Scientist: The target is a thioesterase domain-containing protein from Alphaproteobacteria: MSSEYERLLRETAAAIPYLAFLGIRFETAGNELTGVLPYAPDLIGNPLIPALHGGVTAAFLEVTAITGLVWSGLRQGVIAVQAPVILPKTIDLTIDYLRPGTARDAFARARINRSGRRYASVHVEAWQDEPDRPFAQATGHFLMQRG

The starting nanobody, numbered sequentially along the chain, is: DVQLVESGGGLVQAGGSLRVSCAASGRTLSSYDFGWFRQAPGKEREFVAAISWARGSTYYADSVKGRFTISRDSAKNTVYLQMNSLKPEDTAVYYCAAIPPFFIDAMFRAGEYDYWGQGTQVTVSS

Folding the sequences together gives this model.
């Protein structure tokens, strides 16, 4: 059954129409959180390949990074268990577009490099075939908000 | 709040077709996923199909893939379940439900859905 943390994230995300618009979803397996970007034709930026829009890929990486940071923080007691969850704020996001994202579902996973009282650093990679062969990746820095 | 009203249930012979409808009303319908669940007597409510309102992505239980189609009509604020090649095992009360989207695996679990209709009976005779 879902944990209290899953419900809190779901309720917080419901107040953000942009997430529903992009169609970004998440799967859990134990402690691991995987972002899912279900394909839709509207997500194509370069119709000749076709390739996913770079802006869509960037949003997917950012949302996955923030969600991964919050998921880990709730489980470790670093982020307050409250409704709504107070989300970290993005300071920056540096993105490497390694190869074109194709017209298929995409997946992403975040790894927390460091999480302190005020700042966190997160690495996030997106793939379509194999997790070890990403088509895009990012490192982001986030302002942690304690209330 | 989201309010859901199902209609279109009835009696149909095995191998036949039936379409059930779910009229949705409320604020921000585009911020929800919608699902169909069914409950046969003495059984737990089980997932049938779901659709993302905003993107139109669809999900199906293995038992109905290829036979059932979920769709929506945003102009009418209505979610549909087209049921073809019906079997006696499909006999159940069919419920429409709404969930704020986030976790894919939550879409498959009735306990995650916040809003429910009252249901419509579908009976498939052999």
């Amino acid at each position: 059954m879902s944990s209290e943390y899953e419900r809190l994230l779901r309720e917080t995300a419901a107040a953000i129409p942009y997430l529903a618009f992009l169609g970004i979803r998440f799967e859990t397996a134990g402690n691991e959180l995987t972002g899912v970007l279900p394909y839709a034709p509207d997500l194509i930026g370069n119709p000749l390949i076709p390739a996913l829009h770079g802006g869509v890929t960037a949003a997917f990486l950012e949302v996955t990074a923030i969600t991964g940071l919050v998921w880990s923080g709730l489980r470790q007691g670093v982020i307050a268990v409250q409704a709504p969850v107070i989300l970290p704020k993005t300071i920056d996001l540096t993105i490497d577009y390694l190869r074109p994202g194709t017209a298929r579902d995409a997946f992403a996973r975040a790894r927390i490099n460091r999480s302190g009282r005020r700042y966190a650093s997160v690495h996030v990679e997106a793939w379509q075939d194999e997790p070890d062969r990403p088509f895009a990746q990012a490192t982001g820095h986030f302002l942690m908000q304690r209330g | 709040d989201v309010q859901l009203v199902e209609s279109g249930g009835g009696l149909v012979q095995a191998g036949g077709s039936l379409r059930v409808s779910c009229a949705a009303s409320g604020r921000t319908l585009s911020s929800y996923d919608f699902g169909w669940f069914r409950q046969a007597p003495g059984k737990e409510r089980e997932f049938v199909a779901a659709i993302s309102w905003a993107r139109g992505s669809t999900y199906y239980a293995d038992s109905v893939k290829g036979r059932f189609t979920i769709s929506r009509d945003s102009a009418k604020n209505t979610v549909y379940l087209q049921m073809n090649s019906l079997k006696p095992e499909d006999t159940a009360v069919y419920y429409c439900a709404a969930i704020p989207p986030f976790f894919i695996d939550a879409m498959f679990r009735a306990g995650e859905y916040d809003y429910w209709g009252q249901g419509t009976q579908v009976t498939v005779s052999s």

Colleague: All structures and effects here come from computation, not from experiment.

Scientist: Would swapping the starting design for the Pro100Ser candidate improve our predicted hit against the target?

Colleague: No, it's a lateral change, so we keep the start. In the binder's CDR3, Pro100 rests against the target's helical Ala14, whereas serine leans on nearby Arg10. The binder's Glu112 also loses a salt bridge to the target's Arg7. The proline ring seems dispensable here.

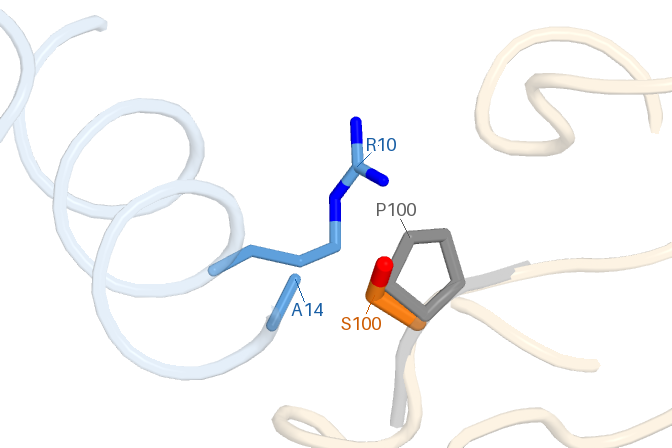
Pro100Ser near the target's Arg10 and Ala14, with the old side chain gray, the new one orange and target residues blue. These views use one predicted model apiece and draw its polar contacts as dashes; the text counts only contacts that most of the models share.

Scientist: Could you check whether Ile104Leu gives the target a stronger predicted partner?

Colleague: Yes, a stronger one, and it becomes the working design. Both residues at this CDR3 position lie against Arg25 and Glu27 on a target strand and make a backbone-to-backbone hydrogen bond with its Phe26. Leucine gives up the target's Val36, while the binder's Ala54 picks up Ala20. Near the target's Glu6, the binder loses both an unfavorable approach by Asp105 and a salt bridge from Arg109. Moving the side-chain branch away from the backbone may let the loop settle better.

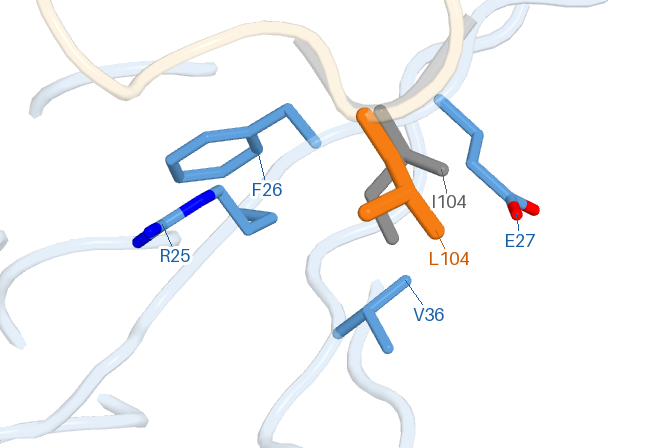
Ile104Leu with the target's Arg25, Phe26, Glu27 and Val36.

Scientist: Is predicted binding preserved with Arg55His?

Colleague: Yes, essentially preserved, and arginine stays. From CDR2, Arg55 hydrogen-bonds to the backbone of the target's Phe21 and forms a salt bridge with its Asp42. Histidine loses both but keeps touching Gly23, settles against Pro38, Tyr39 and Ala40, and hydrogen-bonds to the Pro38 backbone. One set of polar contacts apparently substitutes for another.

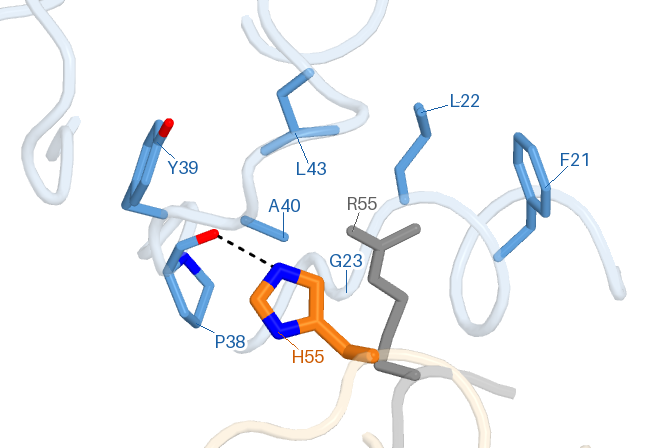
Arg55His with the target's Phe21, Gly23, Pro38, Tyr39 and Ala40.

Scientist: Is Phe102Ile/Leu104Ile a predicted improvement or a regression?

Colleague: A regression, so we drop it. The binder's Phe102 normally nestles among the target's Leu9, Arg10, Ala13, Leu19, Phe26 and Thr67, and like Leu104 it bonds backbone to backbone with Phe26. This candidate has no reliable pose. Since the starting design docks with Ile104, I suspect Ile102, which may be too short to fill that largely hydrophobic pocket.

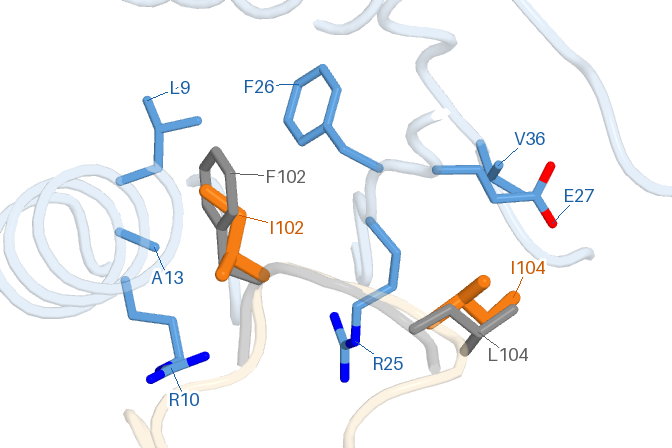
Phe102Ile/Leu104Ile with the target's Leu9, Arg10, Ala13, Arg25, Phe26 and Glu27.

Scientist: Is the computed binding lower or higher after Pro100Asn?

Colleague: Neither, it's essentially the same, and we keep proline. In the working design, Pro100 touches the target's Arg10 and Ala14, while asparagine retains only Ala14. The binder's Phe103 gains contact with Leu9, but its Ala54 and Pro101 leave Ala20. These small shifts appear to cancel.

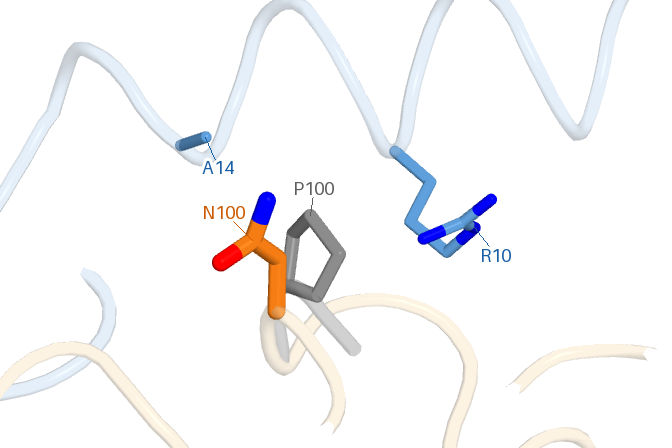
Pro100Asn beside the target's Arg10 and Ala14.

Scientist: Would adopting Ile99Pro improve our modelled hit?

Colleague: No, it's a large setback, and we leave it. Ile99, early in CDR3, lies against the target's Arg10, but with proline no dependable pose emerges. Proline lacks a backbone NH and restricts the chain, so a third one in a row may distort the loop that presents Phe102.

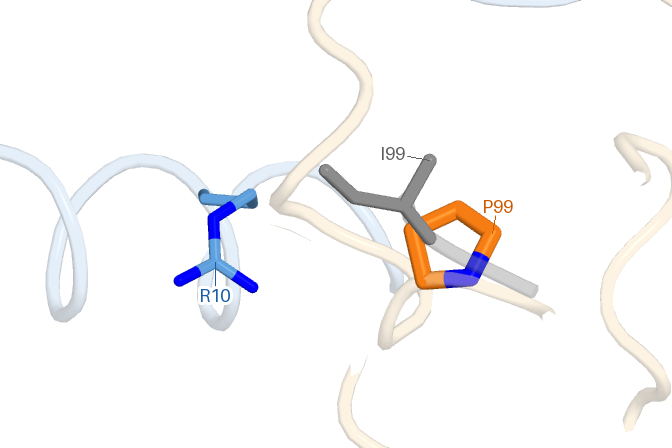
Ile99Pro laid onto the earlier design's pose, near the target's Arg10.

Scientist: Does Phe103Leu give the target a stronger partner in the predictions?

Colleague: No, an equivalent one, so phenylalanine remains. This CDR3 residue contacts the target's Glu6, Phe26 and Thr28, and leucine keeps all but Thr28. A smaller hydrophobic side chain seems sufficient here.

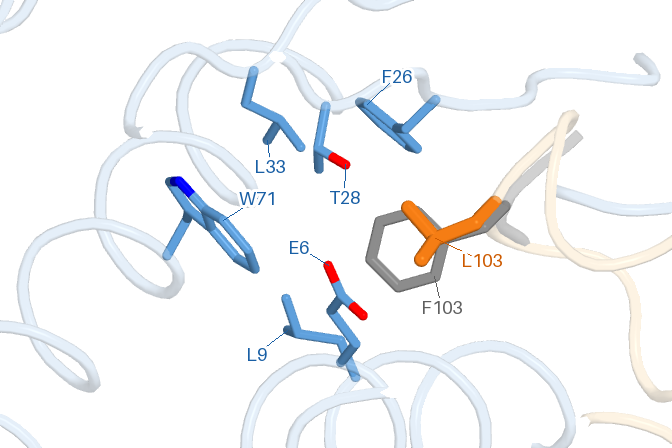
Phe103Leu with the target's Glu6, Leu9, Phe26 and Thr28.

Scientist: Is binding expected to be preserved with Ser52Gln/Phe103Asn?

Colleague: No, it's reduced, and the pair is set aside. Ser52 in CDR2 only grazes the target's Arg25, while Phe103 covers part of its Phe26. The candidate can't be placed with confidence. Glutamine could crowd the interface, or polar asparagine could be a poor neighbor for that aromatic ring, but we can't separate the two.

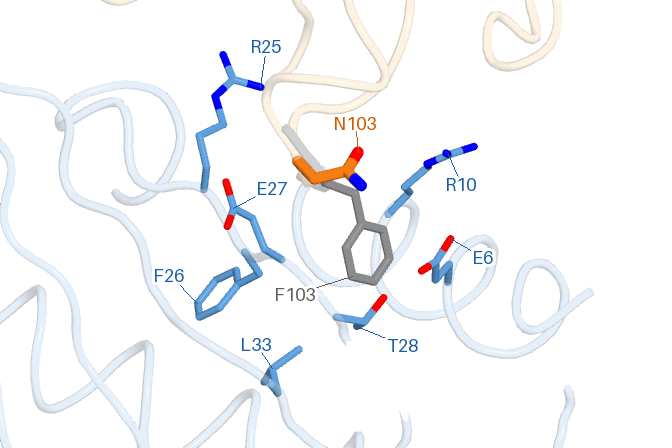
The Phe103Asn swap with the target's Glu6, Arg25, Phe26 and Thr28.

Scientist: For predicted binding, is Phe102Tyr an improvement or a regression?

Colleague: A regression, so Phe102 stays. Tyrosine adds only a hydroxyl, yet the fit against the target's Leu9, Ala13, Leu19 and Phe26 gives way to an uncertain pose. The pocket may lack room or a hydrogen-bond partner for that group. Taken with the isoleucine candidate, this suggests it is selective for both shape and polarity.

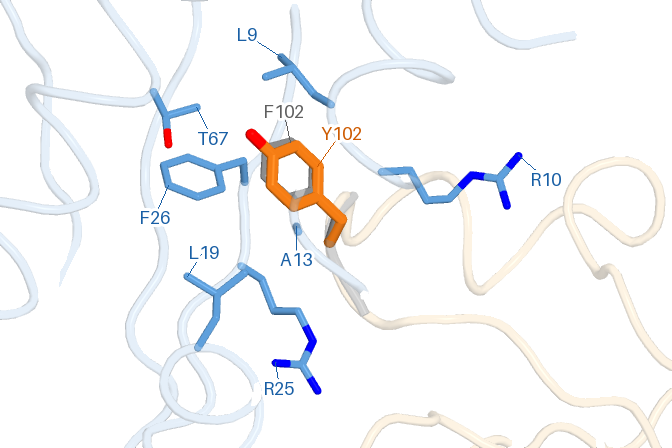
Phe102Tyr among the target's Leu9, Arg10, Ala13, Leu19, Phe26 and Thr67.

Scientist: Is modelled binding lower or higher after Ile99Tyr?

Colleague: Higher, and this is now the working design. Isoleucine touches the target's Arg10, whereas tyrosine makes no persistent target contact, and the binder's Ala54 slips off Ala20. The contacts don't explain the gain. Tyrosine might support the shape of CDR3, which proline might disrupt, but that is conjecture.

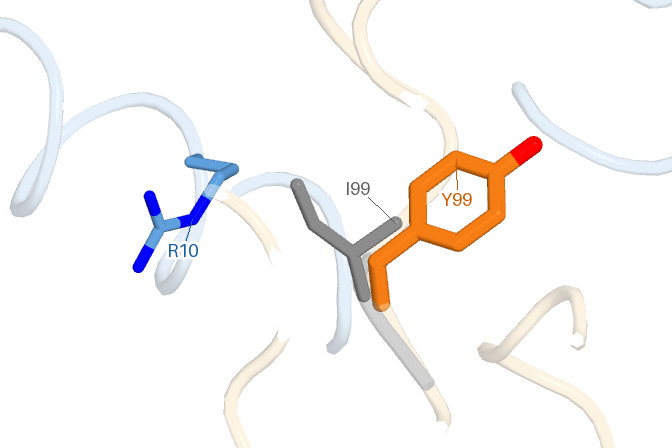
Ile99Tyr near the target's Arg10.

Scientist: Would moving to Asp105Ser improve our predicted hit?

Colleague: No, it's a setback, and we keep aspartate. Asp105 in CDR3 has no lasting contact with the target. Serine just brushes the target's Glu27, and the binder's Phe103 gains contact with Thr28. Removing a negative charge near a glutamate sounds helpful, and nothing in these contacts accounts for the loss.

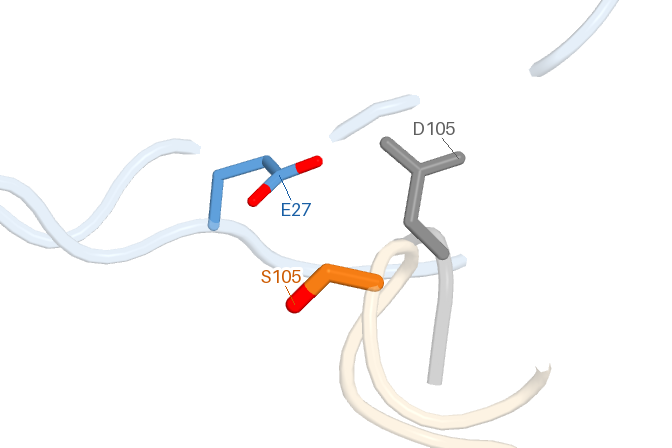
Asp105Ser near the target's Glu27.

Scientist: Could you check whether Pro100Arg/Pro101Ala makes a stronger computed partner?

Colleague: Yes, a stronger one, and both swaps enter the working design. Where Pro100 simply touches the target's Arg10, Arg100 hydrogen-bonds to it through its own backbone and rests on Ala14. Pro101 lies against the target's Ala20 and Arg25, while Ala101 only skims Ala14, Leu19 and Arg25. The binder's Tyr99 now reaches Arg10, its Phe102 trades Thr67 for Ala14, and its Glu112 loses a salt bridge to Arg10. Removing both prolines may let CDR3 fit the helix better, though neither swap can take sole credit.

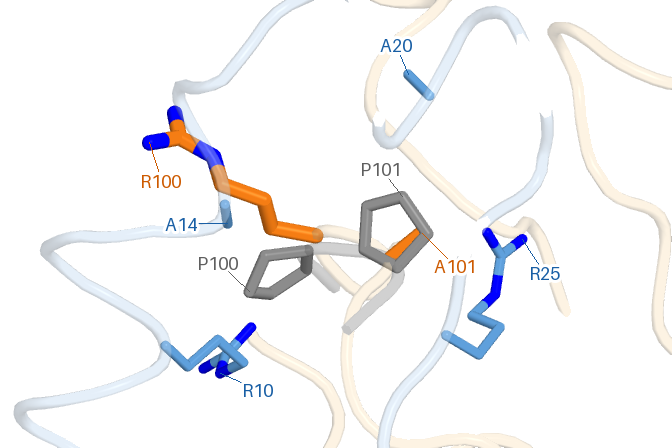
Pro100Arg/Pro101Ala with the target's Arg10, Ala14, Ala20 and Arg25.

Scientist: Does Arg55Asp/Phe103Leu preserve predicted binding?

Colleague: No, it's greatly reduced, and we discard the pair. Arg55 pairs with the target's Asp42, and Phe103 lies against its Glu6, Arg10 and Phe26, but this candidate finds no convincing pose. Leu103 is tolerated in an earlier background, so suspicion falls on Asp55, which would bring a like charge toward Asp42. That swap isn't tested alone, though.

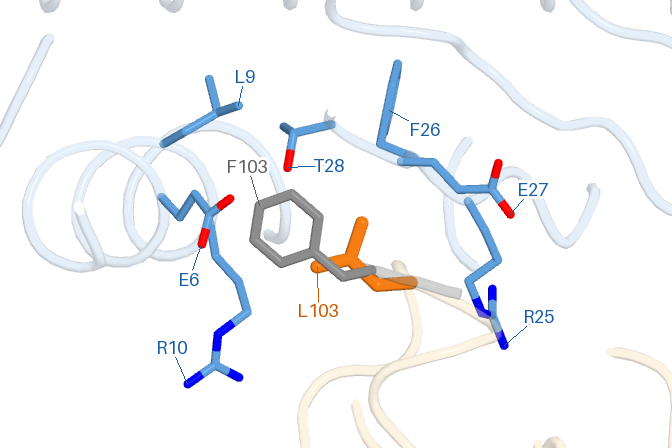
The Phe103Leu swap laid onto the earlier design's pose, with the target's Glu6, Arg10 and Phe26.

Scientist: Is Arg55Leu a modelled improvement or a regression?

Colleague: A large regression, so arginine stays. Leucine touches the target's Leu22 and Ala40 but can make neither the hydrogen bond to the Phe21 backbone nor the salt bridge to Asp42. Since histidine holds its own earlier with a different hydrogen bond, this site probably needs a side-chain donor more than it needs that particular salt bridge.

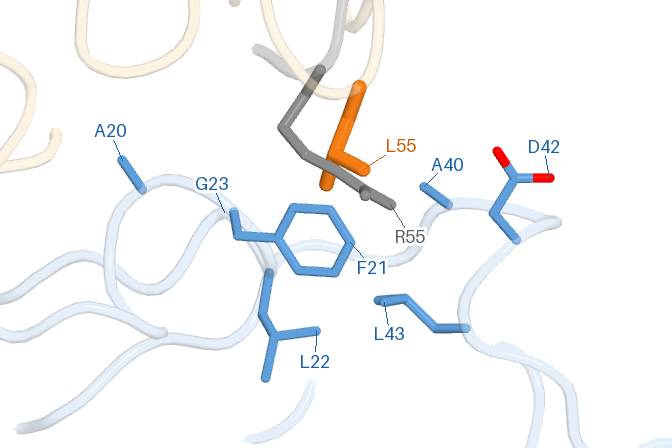
Arg55Leu with the target's Phe21, Leu22, Gly23, Ala40 and Asp42.

Scientist: Is expected binding lower or higher after Asp114Ser?

Colleague: Lower, so we retain Asp114. Near the end of CDR3, it forms a salt bridge with the target's Arg10. Serine makes no stable target contact, and the backbone hydrogen bond from the binder's Arg100 to Arg10 also disappears. The aspartate plausibly holds Arg10 in position for that bond.

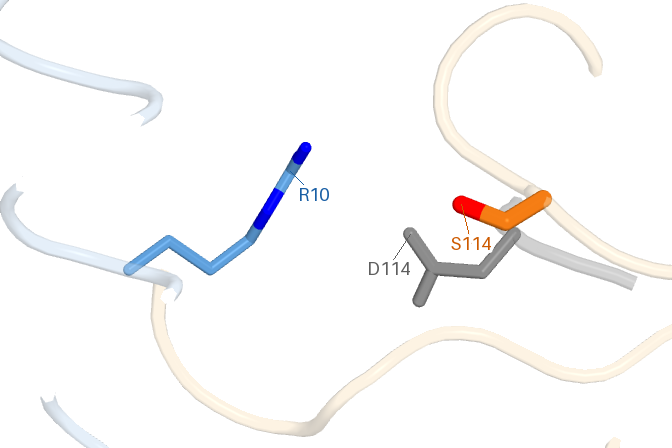
Asp114Ser near the target's Arg10.

Scientist: Would swapping the working design for Arg100Ser improve our predicted hit?

Colleague: No, it's a large setback, and Arg100 stays. Serine hydrogen-bonds to the target's Arg10 but leaves Ala14. The binder's Thr28 and Ser31, in CDR1, now reach the target's Pro17 and Ala14 respectively, while its Phe102 loses Ala14 and Leu19 and its Arg55 loses Leu22. The binder seems to shift and loosen its main anchor. Serine is harmless in the starting design, which has Pro101, so the need for arginine probably depends on its neighbors.

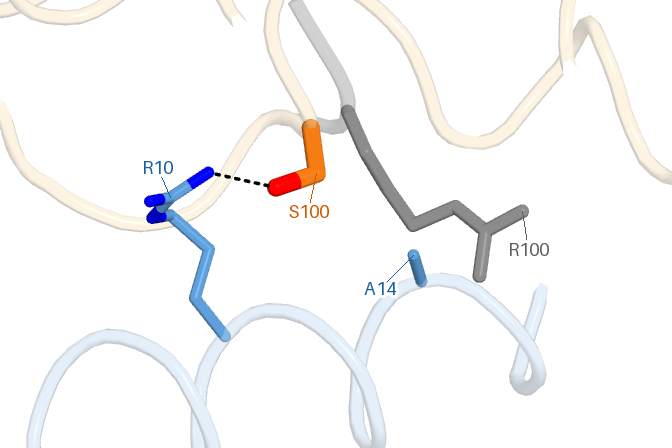
Arg100Ser beside the target's Arg10 and Ala14.

Scientist: Which design comes out best overall?

Colleague: The one carrying Ile99Tyr/Pro100Arg/Pro101Ala/Ile104Leu, which is predicted to bind far better than the start, with a confidently modelled interface. Its sequence is: DVQLVESGGGLVQAGGSLRVSCAASGRTLSSYDFGWFRQAPGKEREFVAAISWARGSTYYADSVKGRFTISRDSAKNTVYLQMNSLKPEDTAVYYCAAYRAFFLDAMFRAGEYDYWGQGTQVTVSS

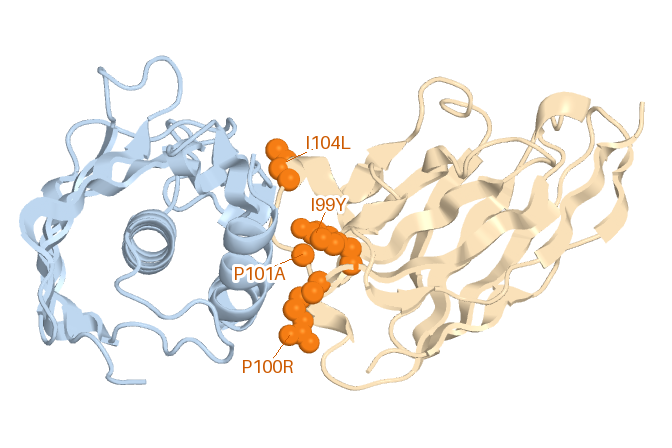
The whole final complex, with the target pale blue, the binder pale orange and side chains that differ from the start as orange spheres.

Scientist: So what does this target want from a binder?

Colleague: The predictions favor a CDR3 that seats Phe102 between the target's first helix and the strand carrying Phe26, with binder positions 102 and 104 bonding to that strand's backbone. They favor leucine over isoleucine at 104 and a hydrophobic residue at 103, either phenylalanine or leucine. Around the target's Arg10, they favor Tyr99, Arg100 together with Ala101, and a negative charge at 114.

In CDR2, position 55 does best with a hydrogen-bond donor such as arginine or histidine. In CDR1, Asp33 forms a salt bridge with the target's Arg25, though no swap tests it.

The predictions argue against proline at 99, tyrosine and probably isoleucine at 102, and leucine and probably aspartate at 55. They also disfavor serine at 105 or 114, and at 100 once Ala101 is in place.